Scientist: Which surface of the target does the binder cover?

Colleague: A patch of strands and neighboring loops on YtkD, a putative 8-oxo-dGTP diphosphatase from Sporolactobacillus. Every structure and outcome here is a computed prediction, with no experiment behind it.

Scientist: The target sequence is: MGKQLSFPDLYGNKVTLALLAEPFSKDPRHVWVVCRFNHQWLLTRHSKRGLEFPGGKVEPGEQPEAAARREVFEETGAHVANLFFIGQYQVEWQAERMIKNIYFAEIDRIELKKDYLETDGPRLIRSFPDSIKDEKQFSFIMKDRVFLDALNAVRQKEWLPVPE

The starting design, a 65-residue minibinder, is: MVKLKELETDKPENAEKLIIKYAGYDKVYIYPGPNGSLVYIAEKDGKRYALIQTDERATVYEVLQ

In silico complex, binder last:
């Protein structure tokens, strides 16, 4: 069930994805959070990139799980009820590695905020289009193998929450 | 039974401004509605409000009961 795959991203960088498997590193620099609320997918609309699942950098001294909850709230106003680690991916770029944890979050509630910083706040959708690559409103982050495999993993498995 | 009194309609992009006009920022929550719509639920000064935002419009109602 768990596996590790490698493939190029849209820019030709090597991506390595581990879903439902041992992570590459205990020190990810970023998080990305597949969010579900009331049988819908919760996205944010990034002002430059378009519609995408919430995510961002892990701050110094912050646990990745805390970063996941914080980014979801900052970008959507959503409060996470249950958080699940589902995988990790890395992007190799000019001898550097960017390592990102992938989480699934079940949302408790979404509150209206005064400011969503670099996003336009929450967006709820029931389903994704069959050919998301052709849809201009979606961020490039939603248009590669990581998105598809993560979404499938969420649809197919009963989850146990991350403690704390 | 839920009864709704229509208060105002605006363009869908003004949904947040519209609900804030009646309820302010405190205790405003967002839920999915039918056919891809969004529903904002809020309370202020003992009154409850619902705003329904579709692709075509945003309409705020007072919830009676």
């Amino acid at each position: 069930m768990g596996k590790q795959l490698s493939f190029p991203d849209l820019y030709g960088n090597k991506v390595t994805l581990a879903l439902l498997a041992e992570p590459f590193s205990k020190d990810p620099r970023h998080v990305w959070v597949v969010c579900r609320f009331n049988h819908q997918w919760l996205l944010t609309r990034h002002s430059k990139r378009g519609l995408e699942f919430p995510g961002g950098k892990v701050e110094p001294g912050e646990q990745p799980e805390a970063a996941a909850r914080r980014e979801v709230f900052e970008e959507t106003g959503a409060h996470v009820a249950n958080l699940f680690f589902i995988g990790q991916y890395q992007v190799e770029w000019q001898a550097e590695r960017m390592i990102k944890n992938i989480y699934f979050a079940e949302i408790d509630r979404i509150e209206l905020k005064k400011d969503y910083l670099e996003t336009d706040g929450p967006r709820l959708i029931r389903s994704f289009p069959d050919s998301i690559k052709d849809e201009k409103q979606f961020s490039f982050i939603m248009k590669d193998r990581v998105f598809l495999d993560a979404l499938n993993a969420v649809r197919q498995k009963e989850w146990l929450p991350v403690p704390e | 039974m839920v009864k709704l009194k229509e208060l105002e309609t605006d363009k869908p992009e003004n949904a947040e401004k519209l609900i804030i006009k009646y309820a302010g920022y405190d205790k405003v929550y967002i839920y999915p509605g039918p056919n891809g719509s969004l529903v904002y639920i809020a309370e202020k000064d003992g009154k409850r409000y619902a705003l329904i935002q579709t692709d075509e419009r945003a309409t705020v109602y007072e919830v009676l009961q």

How do they meet?

Colleague: Binder V28 and I30 form backbone hydrogen bonds with target L112 and I110, laying the binder's second strand alongside a target strand. The binder's first helix also rests on target L112, while binder P32 and L38 reach the area around target F37 and L124.

Scientist: So that is the current lead. Binder Y25, in a loop, lies against target K113 and K114. Would Y25Q be a gain or a loss for binding?

Colleague: A predicted loss. The binder no longer has a reliably modelled position, so there are no new contacts to explain why.

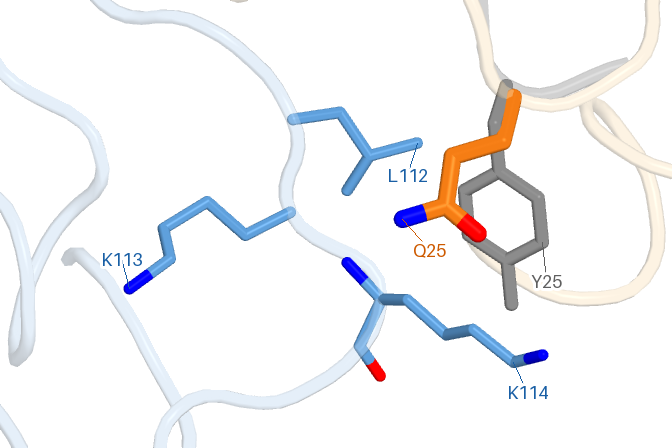
Binder Y25Q near target L112, K113 and K114, with the old side chain gray, the new one orange and the target's residues blue. The close-ups each come from a single predicted structure, whose polar contacts are dashed; some don't hold up in repeat predictions, and the text doesn't count them.

Scientist: Binder I19, in the first helix, only grazes target L112. Does I19T reduce affinity?

Colleague: Yes, in the prediction, and the binder's placement again becomes uncertain. Threonine is smaller, more polar and less suited to helices, so it may weaken the binder's own packing.

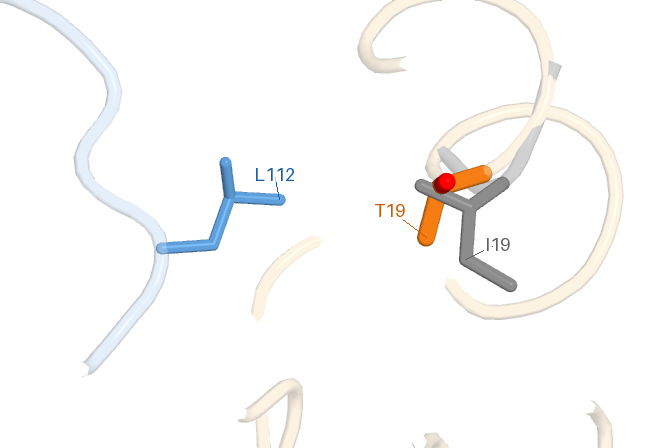
Binder I19T with target L112.

Scientist: Y25I replaces the ring beside target K113 and K114. I'd say this design and the current lead bind about equally. True or false?

Colleague: True, as modelled. Isoleucine touches target L112 and K114, so an aromatic ring appears unnecessary here.

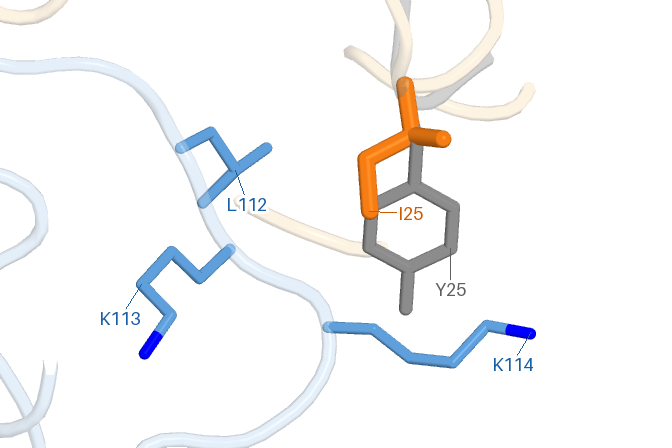
Binder Y25I with target L112, K113 and K114.

Scientist: Binder E16, in the first helix, rests on target L112. Is E16D a gain, a loss or neutral?

Colleague: Neutral for predicted binding. Aspartate keeps the charge and still reaches that leucine, suggesting that glutamate's extra length adds little.

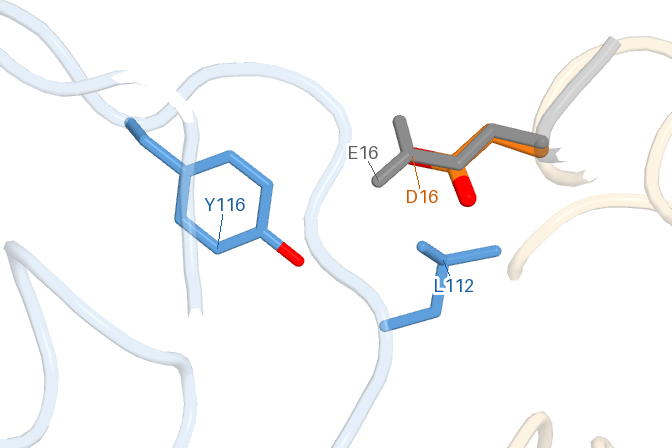
Binder E16D with target L112 and Y116.

Scientist: Besides its backbone bond, binder I30 packs against target I110 and L112. Is I30L an improvement over the current lead?

Colleague: No, it's a predicted step backward. Leucine keeps the same bond and partners, so those don't explain it. Isoleucine branches at its beta carbon, right next to the backbone, which suits strands, and leucine may support this strand less well.

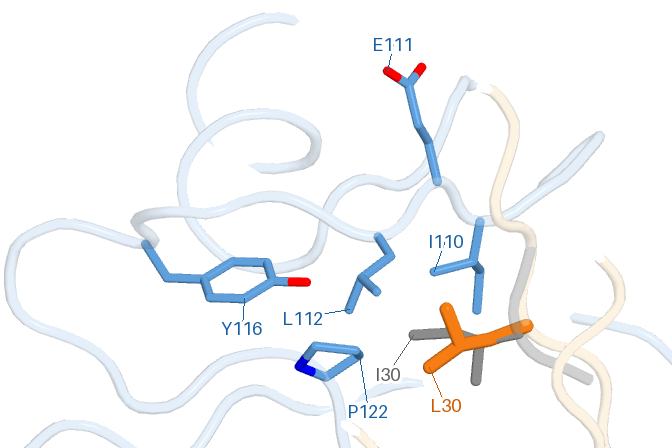
Binder I30L with target I110, E111, L112, Y116 and P122.

Scientist: Does I19M, at the helix position that brushes target L112, improve binding?

Colleague: Yes, it's predicted to, and this design becomes the current lead. Methionine makes no lasting contact with the target, but the binder shifts. Binder Y31 moves from target F37 to R109, binder P32 leaves target Q40 and L124, and the backbones of binder G36 and S37 hydrogen-bond to target N38. The effect seems indirect: a long, helix-friendly, nonpolar side chain may settle the binder's fold where threonine does not.

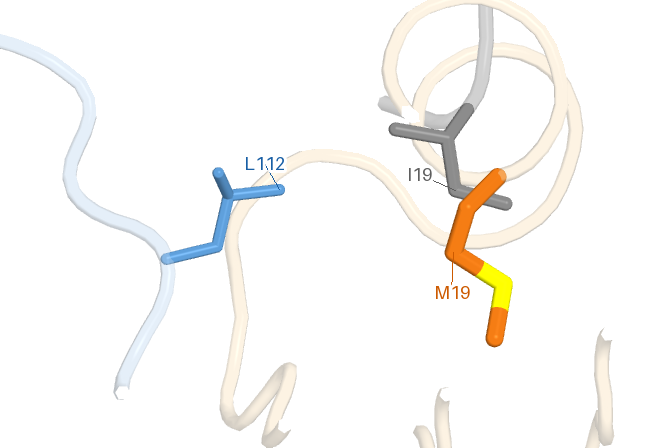
Binder I19M with target L112.

Scientist: Binder L38, in the third strand, now sits against target F37, N38 and L124. Would L38W help or hurt binding?

Colleague: It's predicted to hurt a great deal. Tryptophan retains only target L124. Binder G36 and S37 lose their bonds to target N38, and binder D55 loses a salt bridge with target R126. The large ring probably pushes these polar partners apart.

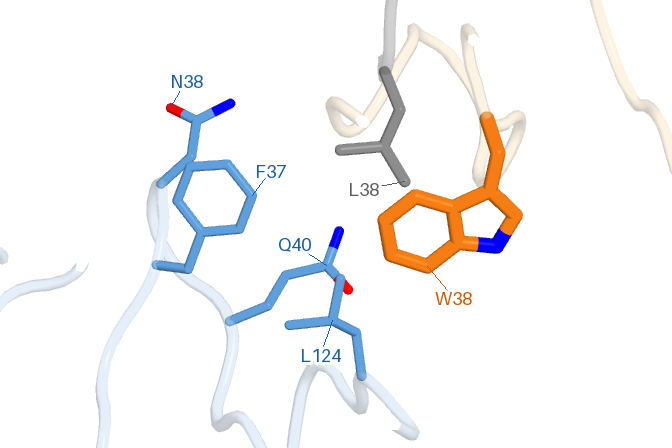
Binder L38W with target F37, N38, Q40 and L124.

Scientist: Y25F removes the hydroxyl from the tyrosine against target K113 and K114. Does that lower affinity?

Colleague: Yes, the computed binding is weaker. Phenylalanine still touches both lysines and adds target L112. Isoleucine is tolerated without a hydroxyl, so neither that group nor the contacts offer a simple explanation.

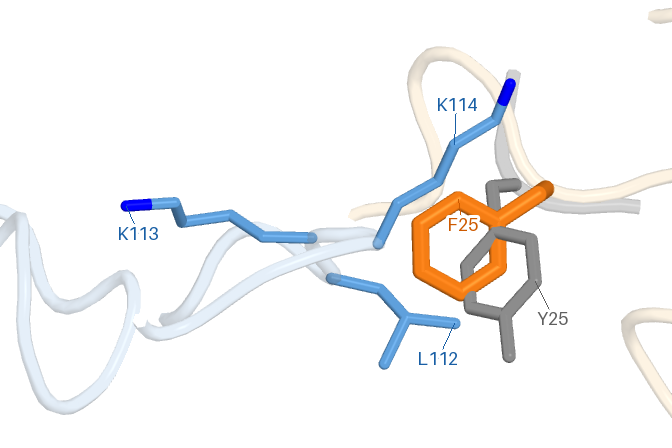
Binder Y25F with target L112, K113 and K114.

Scientist: In the current lead, binder I30 packs against target I110 and bonds to its backbone. Suppose I claim I30V binds about equally. Is that true?

Colleague: True, by prediction. Valine keeps both interactions and also touches target L112. It shares isoleucine's beta branch, which leucine lacks, so shape may matter more than size here.

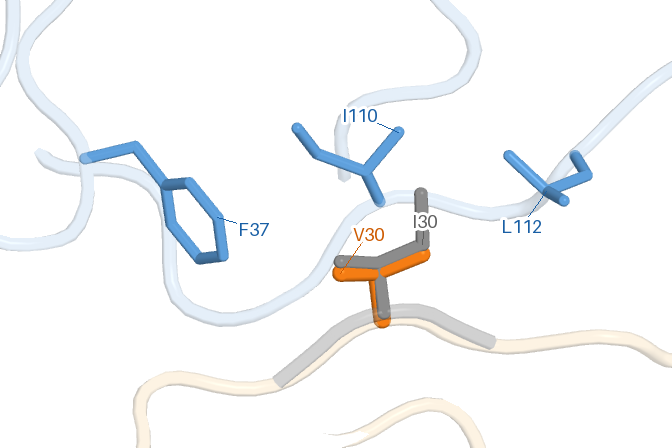
Binder I30V with target F37, I110 and L112.

Scientist: Binder Y29, in the second strand, lies across target R109 and E111. How would you label Y29I: gain, loss or neutral?

Colleague: A predicted gain, and it joins M19 in the current lead. Isoleucine touches the same residues. It probably favors the strand shape while offering enough nonpolar surface for the carbon stems of those charged side chains.

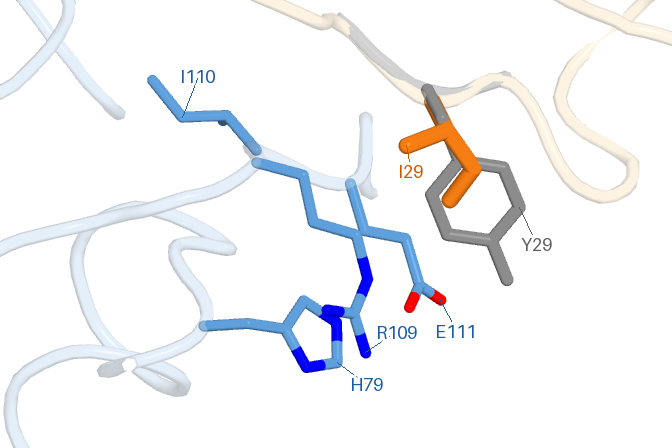
Binder Y29I with target H79, R109, I110 and E111.

Scientist: Binder V28, just before that strand, meets target L112 through both backbone and side chain. Is V28I an improvement?

Colleague: No, predicted binding is on par. Isoleucine keeps both interactions, while binder I30 picks up target F37 and binder Y25 loses target K113. Either beta-branched residue seems to fit.

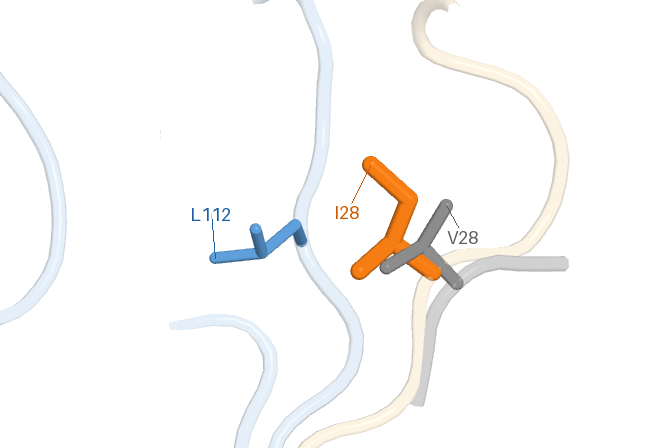
Binder V28I with target L112.

Scientist: Binder P32, in the second strand, nestles against target F37 and N38. Does P32Q improve binding?

Colleague: No, it's expected to make binding worse. Glutamine has the same neighbors, so the difference may lie in proline's ring, which restrains the backbone and offers a compact nonpolar face to the phenylalanine.

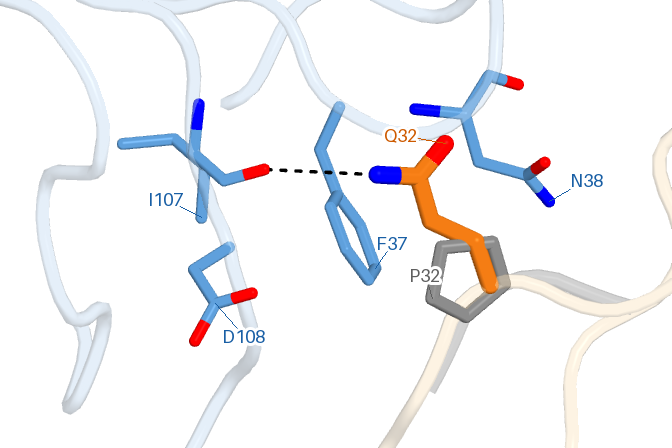
Binder P32Q with target F37, N38, I107 and D108.

Scientist: Binder I29 now covers target R109 and E111. Is I29A a gain or a loss for binding?

Colleague: A large predicted loss. Alanine loses target R109 and only skims I110 and E111. It is likely too small to cover this surface, and it favors strands less than isoleucine or tyrosine does.

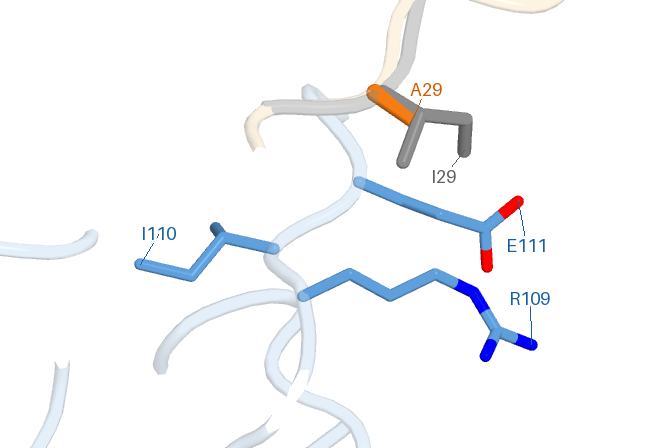
Binder I29A with target R109, I110 and E111.

Scientist: L38N replaces the binder leucine against target F37, N38 and L124. Does it reduce affinity?

Colleague: No, it raises the predicted affinity, and the current lead now carries it along with M19 and I29. The binder's new asparagine hydrogen-bonds to target N38 and Q40, and binder I30 gains contact with target F37. A compact amide apparently suits those target amides better than leucine or bulky tryptophan.

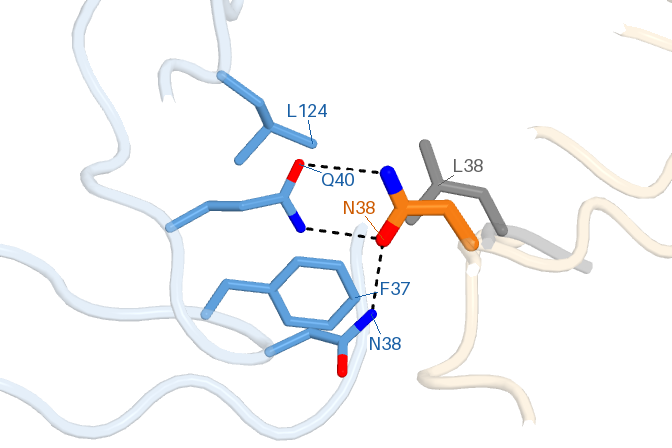
Binder L38N with target F37, N38, Q40 and L124.

Scientist: Y25E puts an acid where the binder's tyrosine meets target K113 and K114. True or false: it binds about as well as the current lead?

Colleague: True, as computed. Glutamate makes only glancing contact with target L112 and K114, and binder I29 loses target E111. No salt bridge appears, despite the nearby lysines. With glutamate and isoleucine tolerated, but glutamine and phenylalanine disfavored, this position follows no clear chemical rule.

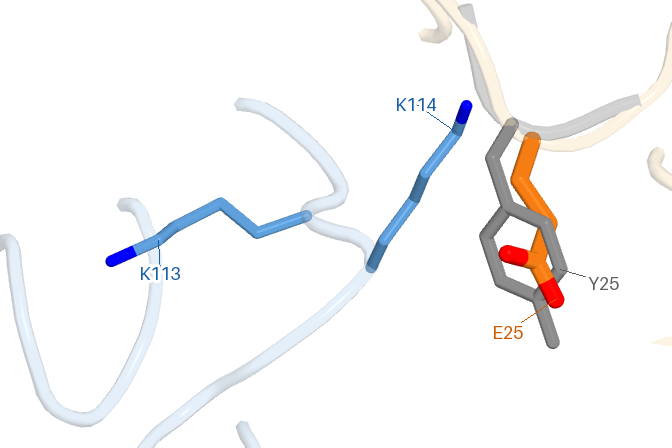
Binder Y25E with target K113 and K114.

Scientist: Would you call E16Y, replacing the helix glutamate on target L112, a gain, a loss or neutral?

Colleague: A loss in modelled binding. Tyrosine keeps that leucine and reaches target P122, but the added contact doesn't pay off. The ring may be too bulky for a spot where smaller polar residues fit.

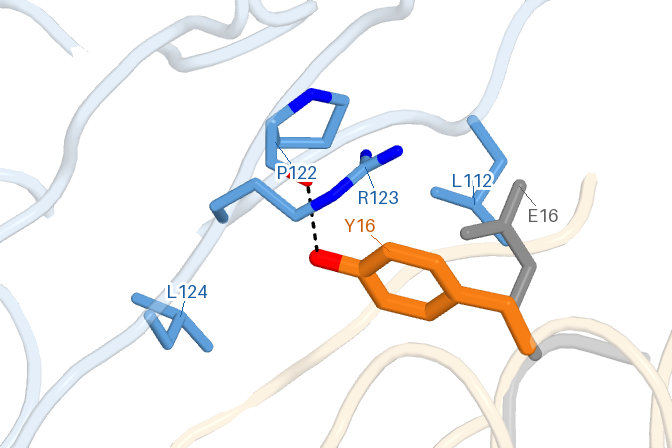
Binder E16Y with target L112, P122, R123 and L124.

Scientist: E16Q takes the charge off that same glutamate against target L112. Does it bind better than the current lead?

Colleague: No, it's predicted to be level. Glutamine stays on the leucine and hydrogen-bonds to the backbone of target P122, while binder I29 loses target E111. The negative charge seems dispensable.

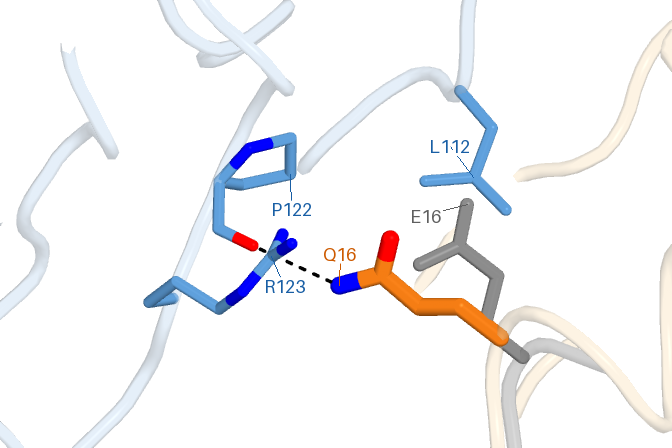
Binder E16Q with target L112, P122 and R123.

Scientist: Binder K11, in a loop, has no consistent contact with the target. Does K11D improve binding?

Colleague: No, it's roughly neutral in the prediction. Aspartate also stays clear of the target, which is probably why reversing the charge matters so little.

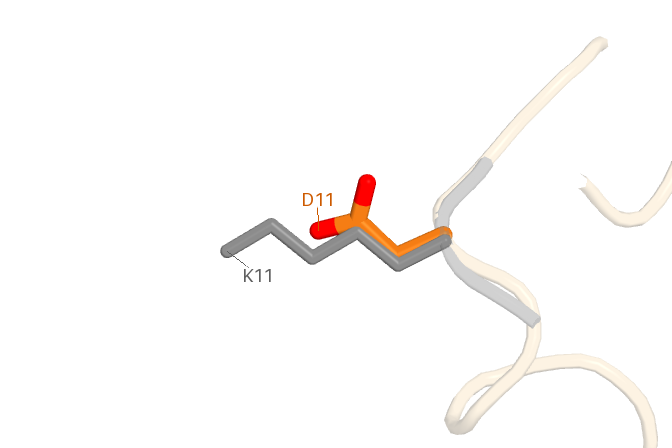
Binder K11D, with no target residue close enough to be shown.

Scientist: Which design is best overall?

Colleague: The one combining I19M, Y29I and L38N. It is predicted to bind far better than the starting design, with a confidently modelled interface.

Its sequence is: MVKLKELETDKPENAEKLMIKYAGYDKVIIYPGPNGSNVYIAEKDGKRYALIQTDERATVYEVLQ

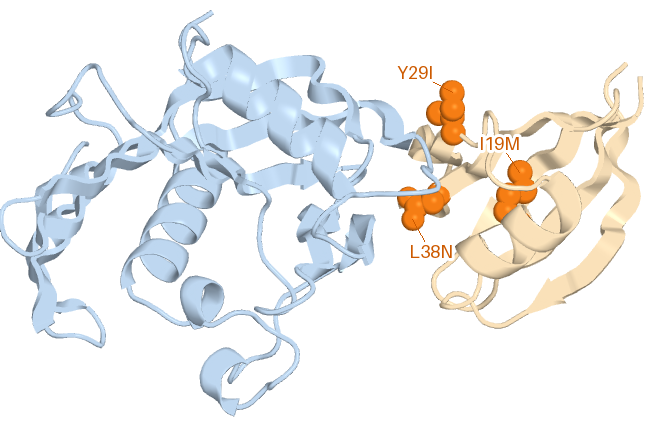
The whole final complex, with the target pale blue, the binder pale orange and the side chains that differ from the start as orange spheres.

Scientist: What does this target want from a binder?

Colleague: The predictions favor backbone pairing with target I110 and L112, supported by beta-branched, nonpolar side chains. That means valine or isoleucine at binder positions 28 and 30, and isoleucine at 29, across target R109 and E111. They also favor keeping binder P32 against target F37 and N38. In the best design, binder Y31 adds contact with target R109, and binder Y40 with target L112.

Beside the strand pairing, the predictions favor a compact polar residue at binder position 38, where asparagine bonds to target N38 and Q40. Nearby, the backbone of binder S37 bonds to target N38, while the backbone of binder G36 and the acid of binder D55 engage target R126. In the helix, methionine is preferred at 19, apparently indirectly, and 16 accepts glutamate, aspartate or glutamine.

The predictions argue against large rings at binder positions 16 and 38, threonine at 19, alanine at 29, leucine at 30 and glutamine at 32. At 25, nothing tried beats tyrosine, and glutamine and phenylalanine fall short. Throughout, the favored designs preserve the strand pairing and match each side chain's size and polarity to its neighbors, since touching more of the target does not by itself improve predicted binding.